Mutational analysis of a minibinder against peptide deformylase

The target is peptide deformylase from Planctomycetota.

Target sequence: MPLSIIHFPHPTLRHVSRPIVRVDAKLKSMADEMLDLMYEFDGVGLAANQVDLPIRMFVANPTGKRDEGESWVILNPEIDRPKGNDTAQEGCLSVPGLYGQVKRPKTVRLRGFDLQGNEINQVLDGFMARVVQHEVDHLDGIMFFDRIGEEGLRDLEGHLEEFKTDYESKQGTGSIADEATLAQQRAEWEAMYTGGTTSNG

Starting binder, the first template: GVKEILRALRRLYRIMIEMMENGELTPDEAMEILEKLMEMFKDSEHAEEILRELRRQIPQIEIYKKYKSGDREARENTIRA

Folding the sequences together gives this model.
């Protein structure tokens, strides 16, 4: 089945994705699908959670254009060393049309790996630092509207309720599988790429 | 009541966003729809609440329009991810 972008409140968006322990041709193909989806929807980033994959992978290109800049595929990202603060407008492909002002560090260090196993270890600032923090939040089950404060959230609450109503309707008609089926599908992906059944201890 | 009207307007907004993503509606057409809705409701019962919701939708469509136009500065100032 080809990947597709899921919408809030699909439960995988709140799932804490697990580290990848295996890279094969199928995973590389899924990374390409994520890039294709990101570009198709004019995004600058997309996390695996947003395509119903419970693994720690994201793609990004701050230019938003395939033939400009560089397409990034990052595995097992970690960020640390936050410095400074800035507030900017953020939106999410999993809640299309909603935006909010999000305060984040201006500078962070990103560590992780590319699809060839090369280590990534870079200090990022500005827009790319913001993109990476947004995507790593997704891998932790965090959405931008979790960070916009009460006033900003009140502006979005009515619209977030409509996303919930739409999800429940689609689940009721079978367009979206029931929660148990979705959880089983996540477990299967985890078994394939993350070591699967490891409990948090 | 007014709650039902607001819900319908938010549903319409979601439909407009989906249609713009699919190429079935342009941002200018979406703005025209909002402007017509604002004119329709300007003297209605609960106009203040209804117009407030519609005005809230305008900046979100304008952000989307700038993003879709390929404006490099707009893309670098707003995350769509």
């Amino acid at each position: 089945m080809p990947l597709s972008i899921i919408h809030f409140p699909h439960p995988t968006l709140r799932h804490v994705s697990r580290p990848i322990v295996r890279v094969d041709a199928k995973l590389k193909s899924m990374a390409d699908e994520m890039l294709d989806l990101m570009y198709e929807f004019d995004g600058v980033g997309l996390a695996a959670n947003q395509v119903d994959l419970p693994i720690r992978m994201f793609v990004a290109n701050p230019t938003g254009k395939r033939d400009e800049g560089e397409s990034w595929v990052i595995l097992n990202p970690e960020i640390d060393r936050p410095k400074g603060n800035d507030t900017a407008q953020e939106g999410c492909l999993s809640v299309p049309g909603l935006y909010g002002q999000v305060k984040r560090p201006k500078t962070v260090r990103l560590r992780g790996f590319d699809l060839q196993g090369n280590e990534i270890n870079q200090v990022l600032d500005g827009f790319m630092a913001r993109v990476v923090q947004h995507e790593v939040d997704h891998l932790d089950g965090i959405m931008f509207f979790d960070r916009i404060g009460e006033e900003g959230l009140r502006d979005l609450e009515g619209h977030l309720e409509e996303f919930k109503t739409d999800y429940e309707s689609k689940q009721g008609t079978g367009s979206i599988a029931d929660e148990a089926t979705l959880a089983q599908q996540r477990a299967e992906w985890e078994a394939m790429y993350t070591g699967g059944t490891t409990s948090n201890g | 009541g007014v709650k039902e009207i607001l819900r319908a307007l938010r549903r319409l907004y979601r439909i407009m966003i989906e249609m713009m993503e699919n190429g079935e509606l342009t941002p200018d057409e979406a703005m025209e729809i909002l402007e017509k809705l604002m004119e329709m409701f300007k003297d209605s019962e609960h106009a203040e609440e209804i117009l407030r919701e519609l005005r809230r939708q305008i900046p979100q469509i304008e952000i989307y329009k700038k993003y879709k136009s390929g404006d490099r500065e707009a893309r670098e100032n707003t995350i769509r991810a």

All structures and binding changes are computed predictions, not laboratory measurements.

Ala81Gly alters the binder's C-terminal residue, which rests against target Gly45 and His134 and hydrogen-bonds through its backbone to Gln50, Gly91 and Leu93. The predicted outcome is no real change in binding, and the template is retained. Glycine gives up the packing but keeps these bonds and adds another to target His134, which may offset the missing methyl group.

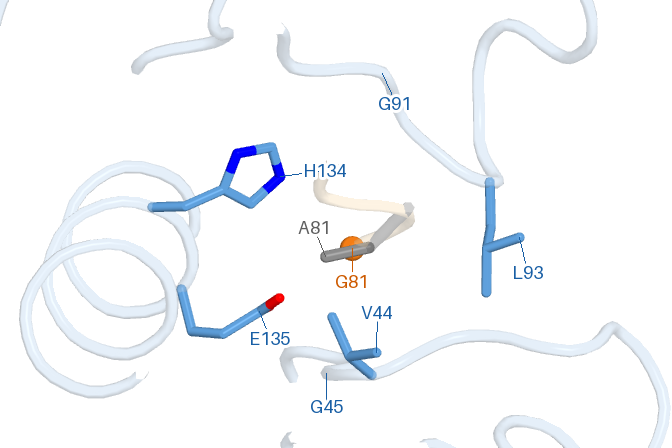
Ala81Gly, with the old side chain in gray, the new residue in orange, and target residues including Gly45, Gly91 and His134 in blue. Only one of the repeated predictions is pictured each time, with dashes for its possible hydrogen bonds; only those that persist from model to model count as bonds in the text.

Tyr13Phe and Ala81Glu pair a change at the same terminus with one in helix 1, where Tyr13 touches target Gly97 and His159 and hydrogen-bonds to the Gly97 backbone. Together they are a large setback for predicted binding, and the binder can no longer be placed reliably. Either the missing hydroxyl or a larger, charged side chain at the terminus could be responsible.

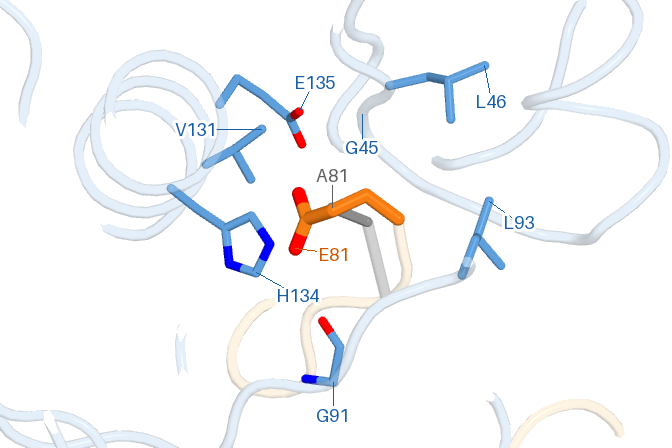
Ala81Glu among target residues including Gly45, Leu93, His134 and Glu135.

Ile63Tyr replaces a helix 3 residue lying against target Gln89 and Tyr99. Computed binding decreases. The tyrosine retains only the Tyr99 contact, suggesting that its ring fits this surface less well than the compact, branched isoleucine.

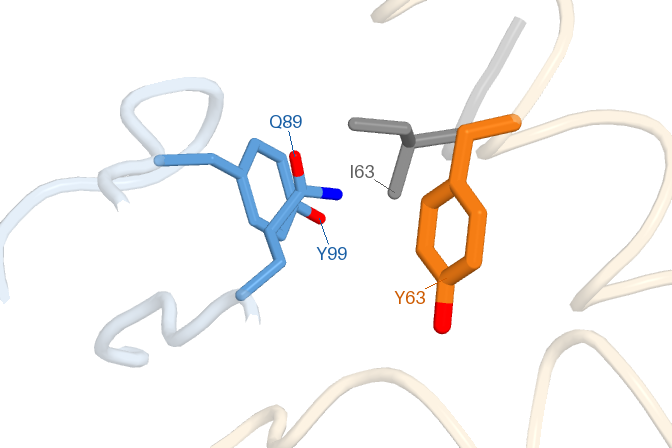
Ile63Tyr beside target Gln89 and Tyr99.

Pro59Lys changes a helix 3 residue with no persistent target contact. The variant is predicted to associate more readily and becomes the template. Lys59 also stays clear of the target, and binder Arg80 loses its hydrogen bond to target Tyr99, so contacts do not explain the gain. Replacing proline, which lacks a backbone amide hydrogen, may steady the helix.

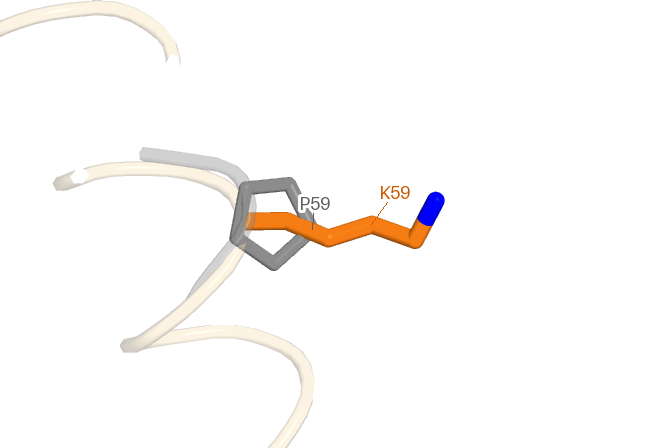
Pro59Lys, with no target residue near enough to be drawn.

Arg7Leu and Glu76Met replace a helix 1 arginine salt-bridged to target Glu162 and a helix 4 glutamate that grazes target Phe127. The pair sharply reduces modelled binding, leaving no dependable binding mode. Leucine cannot form the salt bridge, but its effect cannot be separated from that of the methionine.

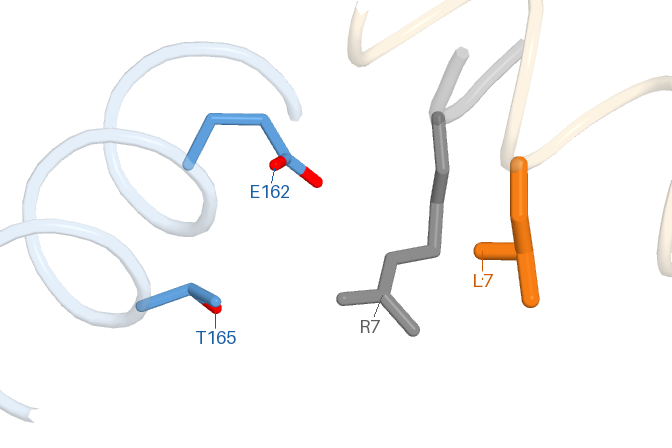
Arg7Leu, superimposed on the template's pose, with target Glu162 and Thr165.

Arg11Asn shortens another helix 1 residue that forms a salt bridge with target Glu162. The outcome is a large predicted loss of binding. Asn11 makes no lasting contact, and packing is also lost between binder Ile63 and target Tyr99 and between binder Arg80 and target Gly43. This template probably relies on the reach and charge of Arg11.

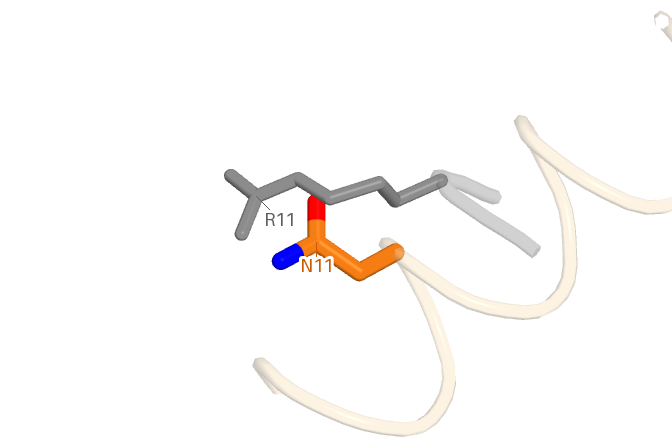
Arg11Asn, with the template superimposed on the new pose and no target residue within drawing range.

Arg7Asp and Glu76Val again replace the binder's partners for target Glu162 and, marginally, Phe127. Introduced together, they are a severe setback for expected binding. Val76 still only brushes Phe127, while Asp7 has no stable contact. A negative charge near target Glu162 is a plausible cause, although neither mutation is tested alone.

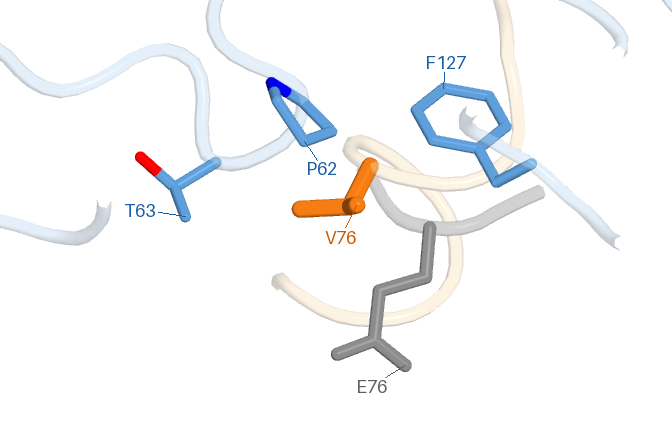
Glu76Val near target Pro62, Thr63 and Phe127.

Glu21Asn removes a charge from helix 1 at a position in faint contact with target Phe41. Predicted binding falls steeply. The binder shifts, bringing Asn21 against target Gln122 and Val123, with a hydrogen bond to the Val123 backbone. Binder Arg7 and Arg10 lose contacts with target Gly158, His159 and Glu162, and the new interactions apparently fail to compensate. The faint original contact does not explain the shift.

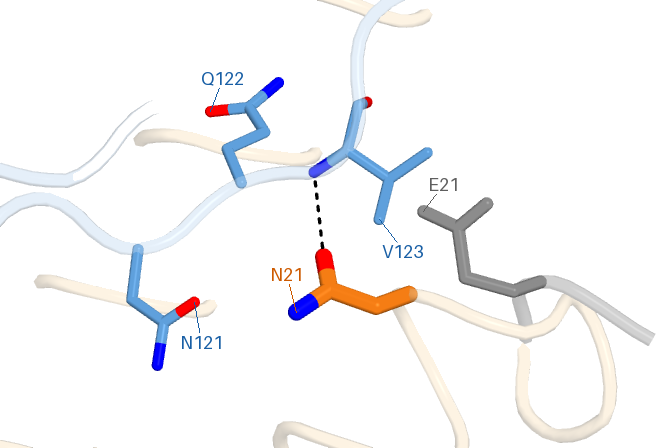
Glu21Asn with target Asn121, Gln122 and Val123, the template superimposed on the new pose.

Arg7His, on its own, replaces a binder arginine paired with target Glu162. The variant is expected to associate far less readily than the template, and its placement is uncertain. Histidine is shorter and mostly uncharged, so it probably cannot supply an attraction that matters in this template.

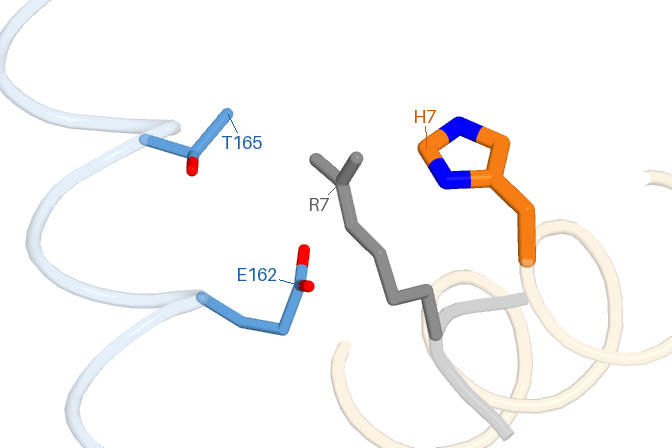
Arg7His, superimposed on the template's pose, with target Glu162 and Thr165.

Arg10Tyr alters a helix 1 residue that lies across target Gly158 and His159. It greatly weakens predicted binding, and no reliable arrangement of the complex emerges. A rigid ring may be unable to follow the surface of this target helix as the flexible arginine does.

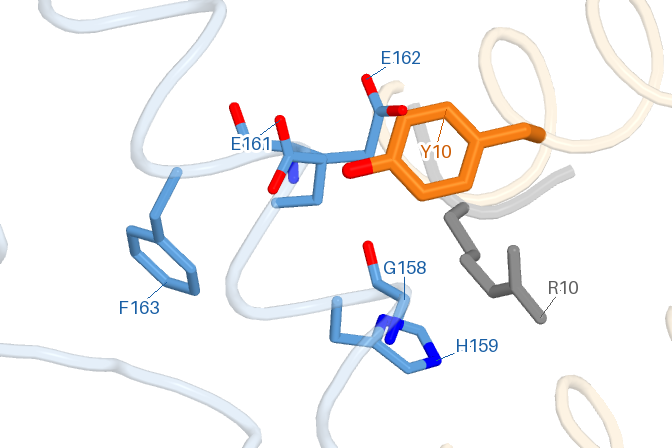
Arg10Tyr, superimposed on the template's pose, with target residues including Gly158, His159 and Glu162.

Glu21Leu and Ile63Trp replace the binder residues that skim target Phe41 and rest on target Tyr99, respectively. The computed outcome is a large loss of binding. The binder moves so that Leu21 meets Tyr99, Trp63 has no regular partner, and binder Tyr13 leaves target Gly97. The new hydrophobic groups may favor a poorer arrangement, but their separate roles are unresolved.

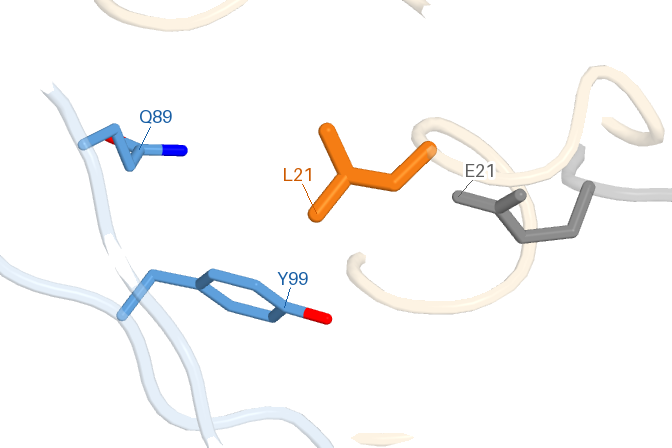
Glu21Leu with target Gln89 and Tyr99, the template superimposed on the new pose.

Gln57Tyr and Arg80Tyr affect helix 3 and the C-terminal tail. Gln57 touches target His159, while Arg80 contacts target Gly43 and Leu93 and hydrogen-bonds to the backbones of Phe41 and Val44. The combination is a setback for modelled binding. Tyr57 still meets His159, and Tyr80 keeps the Val44 bond and lies against target Gly91, Cys92 and Leu93. The lost Phe41 bond may outweigh this packing, though Tyr57 could also contribute.

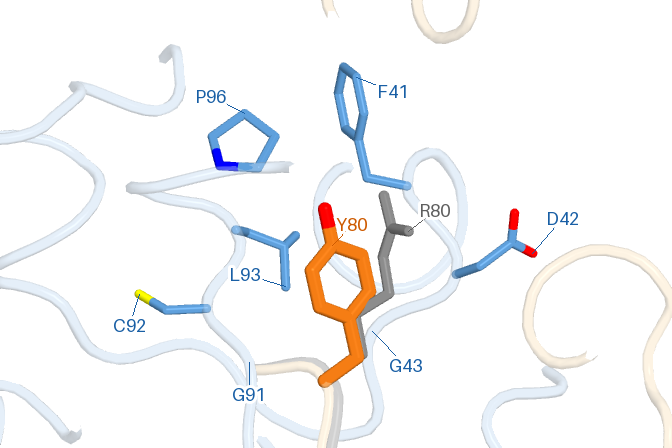
Arg80Tyr among target residues including Phe41, Gly91, Cys92 and Leu93.

Arg11Leu and Ile63Met exchange binder residues that engage target Glu162 by a salt bridge and target Tyr99 by packing. Predicted binding decreases. Leu11 has no sustained contact and Met63 only grazes target Gln89. New interactions, including a salt bridge from binder Arg52 to target Asp155, appear insufficient to replace those lost.

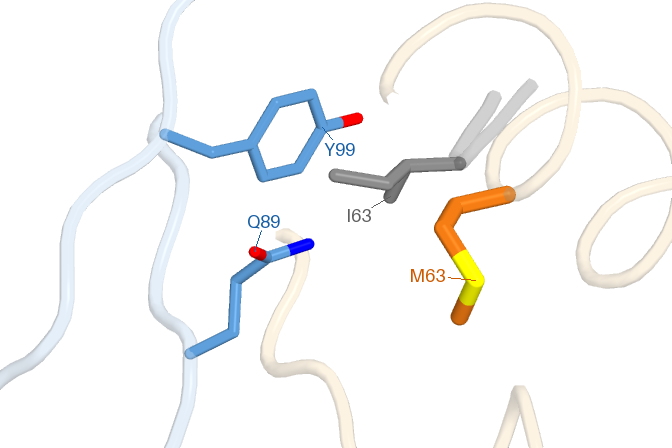
Ile63Met beside target Gln89 and Tyr99.

Glu35Lys and Arg55Glu reverse charges in binder helices 2 and 3, at positions without persistent target contacts. This variant is predicted to associate more readily and becomes the template, carrying Pro59Lys with it. Neither new residue engages the target, and binder Arg80 loses its packing against target Gly43, so the contacts offer no explanation. A better charge distribution within the binder is one possibility.

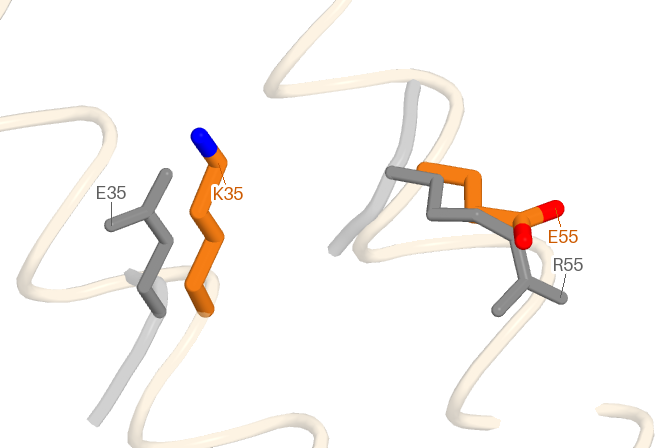
Glu35Lys and Arg55Glu, with no target residue near enough to be drawn.

Gln60Trp enlarges a helix 3 residue that sits against target Tyr99. It strengthens predicted binding and is added to the template. Trp60 spans target Leu98, Tyr99, Leu156 and His159, and its broad indole ring probably buries a largely nonpolar patch between a target loop and helix. The gain comes even though binder Arg11 loses its salt bridge to target Glu162 and binder Glu18 approaches the like-charged target Asp166.

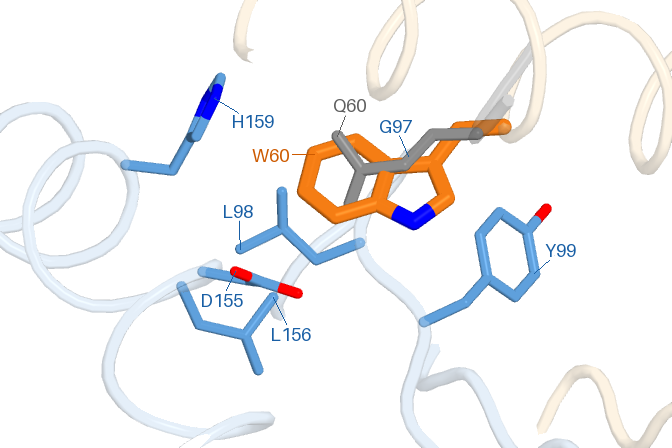
Gln60Trp among target residues including Leu98, Tyr99, Leu156 and His159.

Arg7Asn puts a small, neutral amide in place of the arginine that still bridges to target Glu162. The outcome is essentially no change in computed binding, and the template keeps Arg7. Asn7 scarcely reaches Glu162, so the bridge appears dispensable here. Packing by Trp60 may have lessened the dependence on it, or asparagine may simply be better tolerated than the earlier replacements.

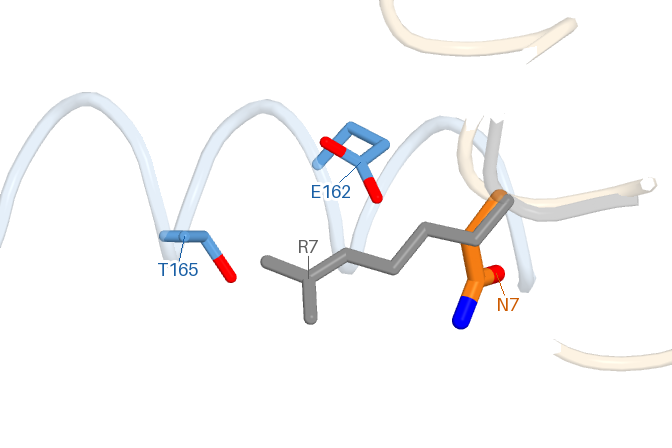
Arg7Asn near target Glu162 and Thr165.

Arg14Asn and Arg56Asn shorten arginines in helices 1 and 3. Arg14 lies against target Glu162 and Phe163 and forms a salt bridge with Asp166, while Arg56 both packs and pairs with target Asp155. Together the mutations are a major setback for predicted binding. Asn14 retains only glancing contacts, and Asn56 makes just a hydrogen bond to Asp155. The lost salt bridges are the likely cause, though their individual weights are unknown.

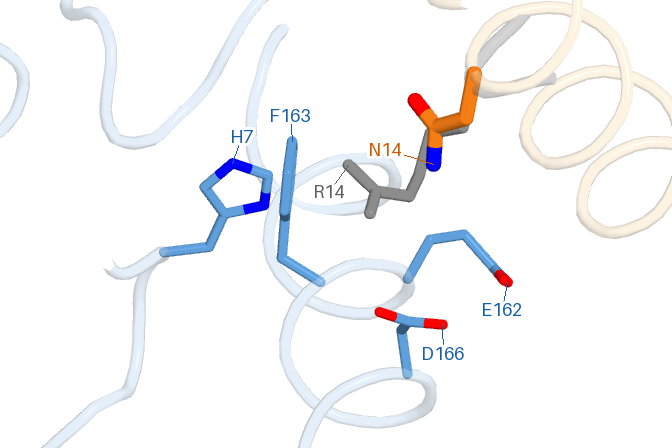
Arg14Asn with target His7, Glu162, Phe163 and Asp166.

The best design overall carries Glu35Lys, Arg55Glu, Pro59Lys and Gln60Trp. Its interface is modelled with confidence, and its predicted binding is far better than that of the starting binder.

Final sequence: GVKEILRALRRLYRIMIEMMENGELTPDEAMEILKKLMEMFKDSEHAEEILRELERQIKWIEIYKKYKSGDREARENTIRA

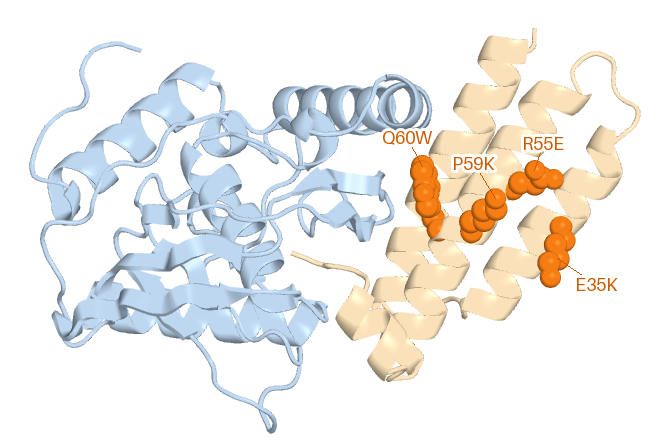
The final complex, with the target in pale blue, the binder in pale orange, and side chains that differ from the start as orange spheres.

The predictions favor a binder that offers long, positive side chains to the target's acidic helix, with Arg14 facing Asp166, Arg56 facing Asp155, and Arg7 and Arg11 near Glu162, although the individual Glu162 bridges seem less important in the final design. On helix 1, Arg10 covers target Gly158 and His159, Tyr13 hydrogen-bonds to target Gly97, and Ile17 lies against target Pro96 and Gly97. Helix 3 does best with a large aromatic residue at position 60, a compact branched one at 63, and lysine rather than proline at 59, while its Tyr67 and Lys68 meet target Asp42.

In the favored tail, the backbone pairs with target Val44, Gln89 and Gly91, hydrophobic Ile79 rests against target Phe127 and Val131, Arg80 bonds to the target backbone, and position 81 is alanine or glycine. The predictions disfavor histidine at binder position 7, tyrosine at 10 or 63, and asparagine at 11 or 21. On evidence from paired mutations only, they also argue against shortening Arg14 and Arg56 or placing an acidic residue at position 7 or 81.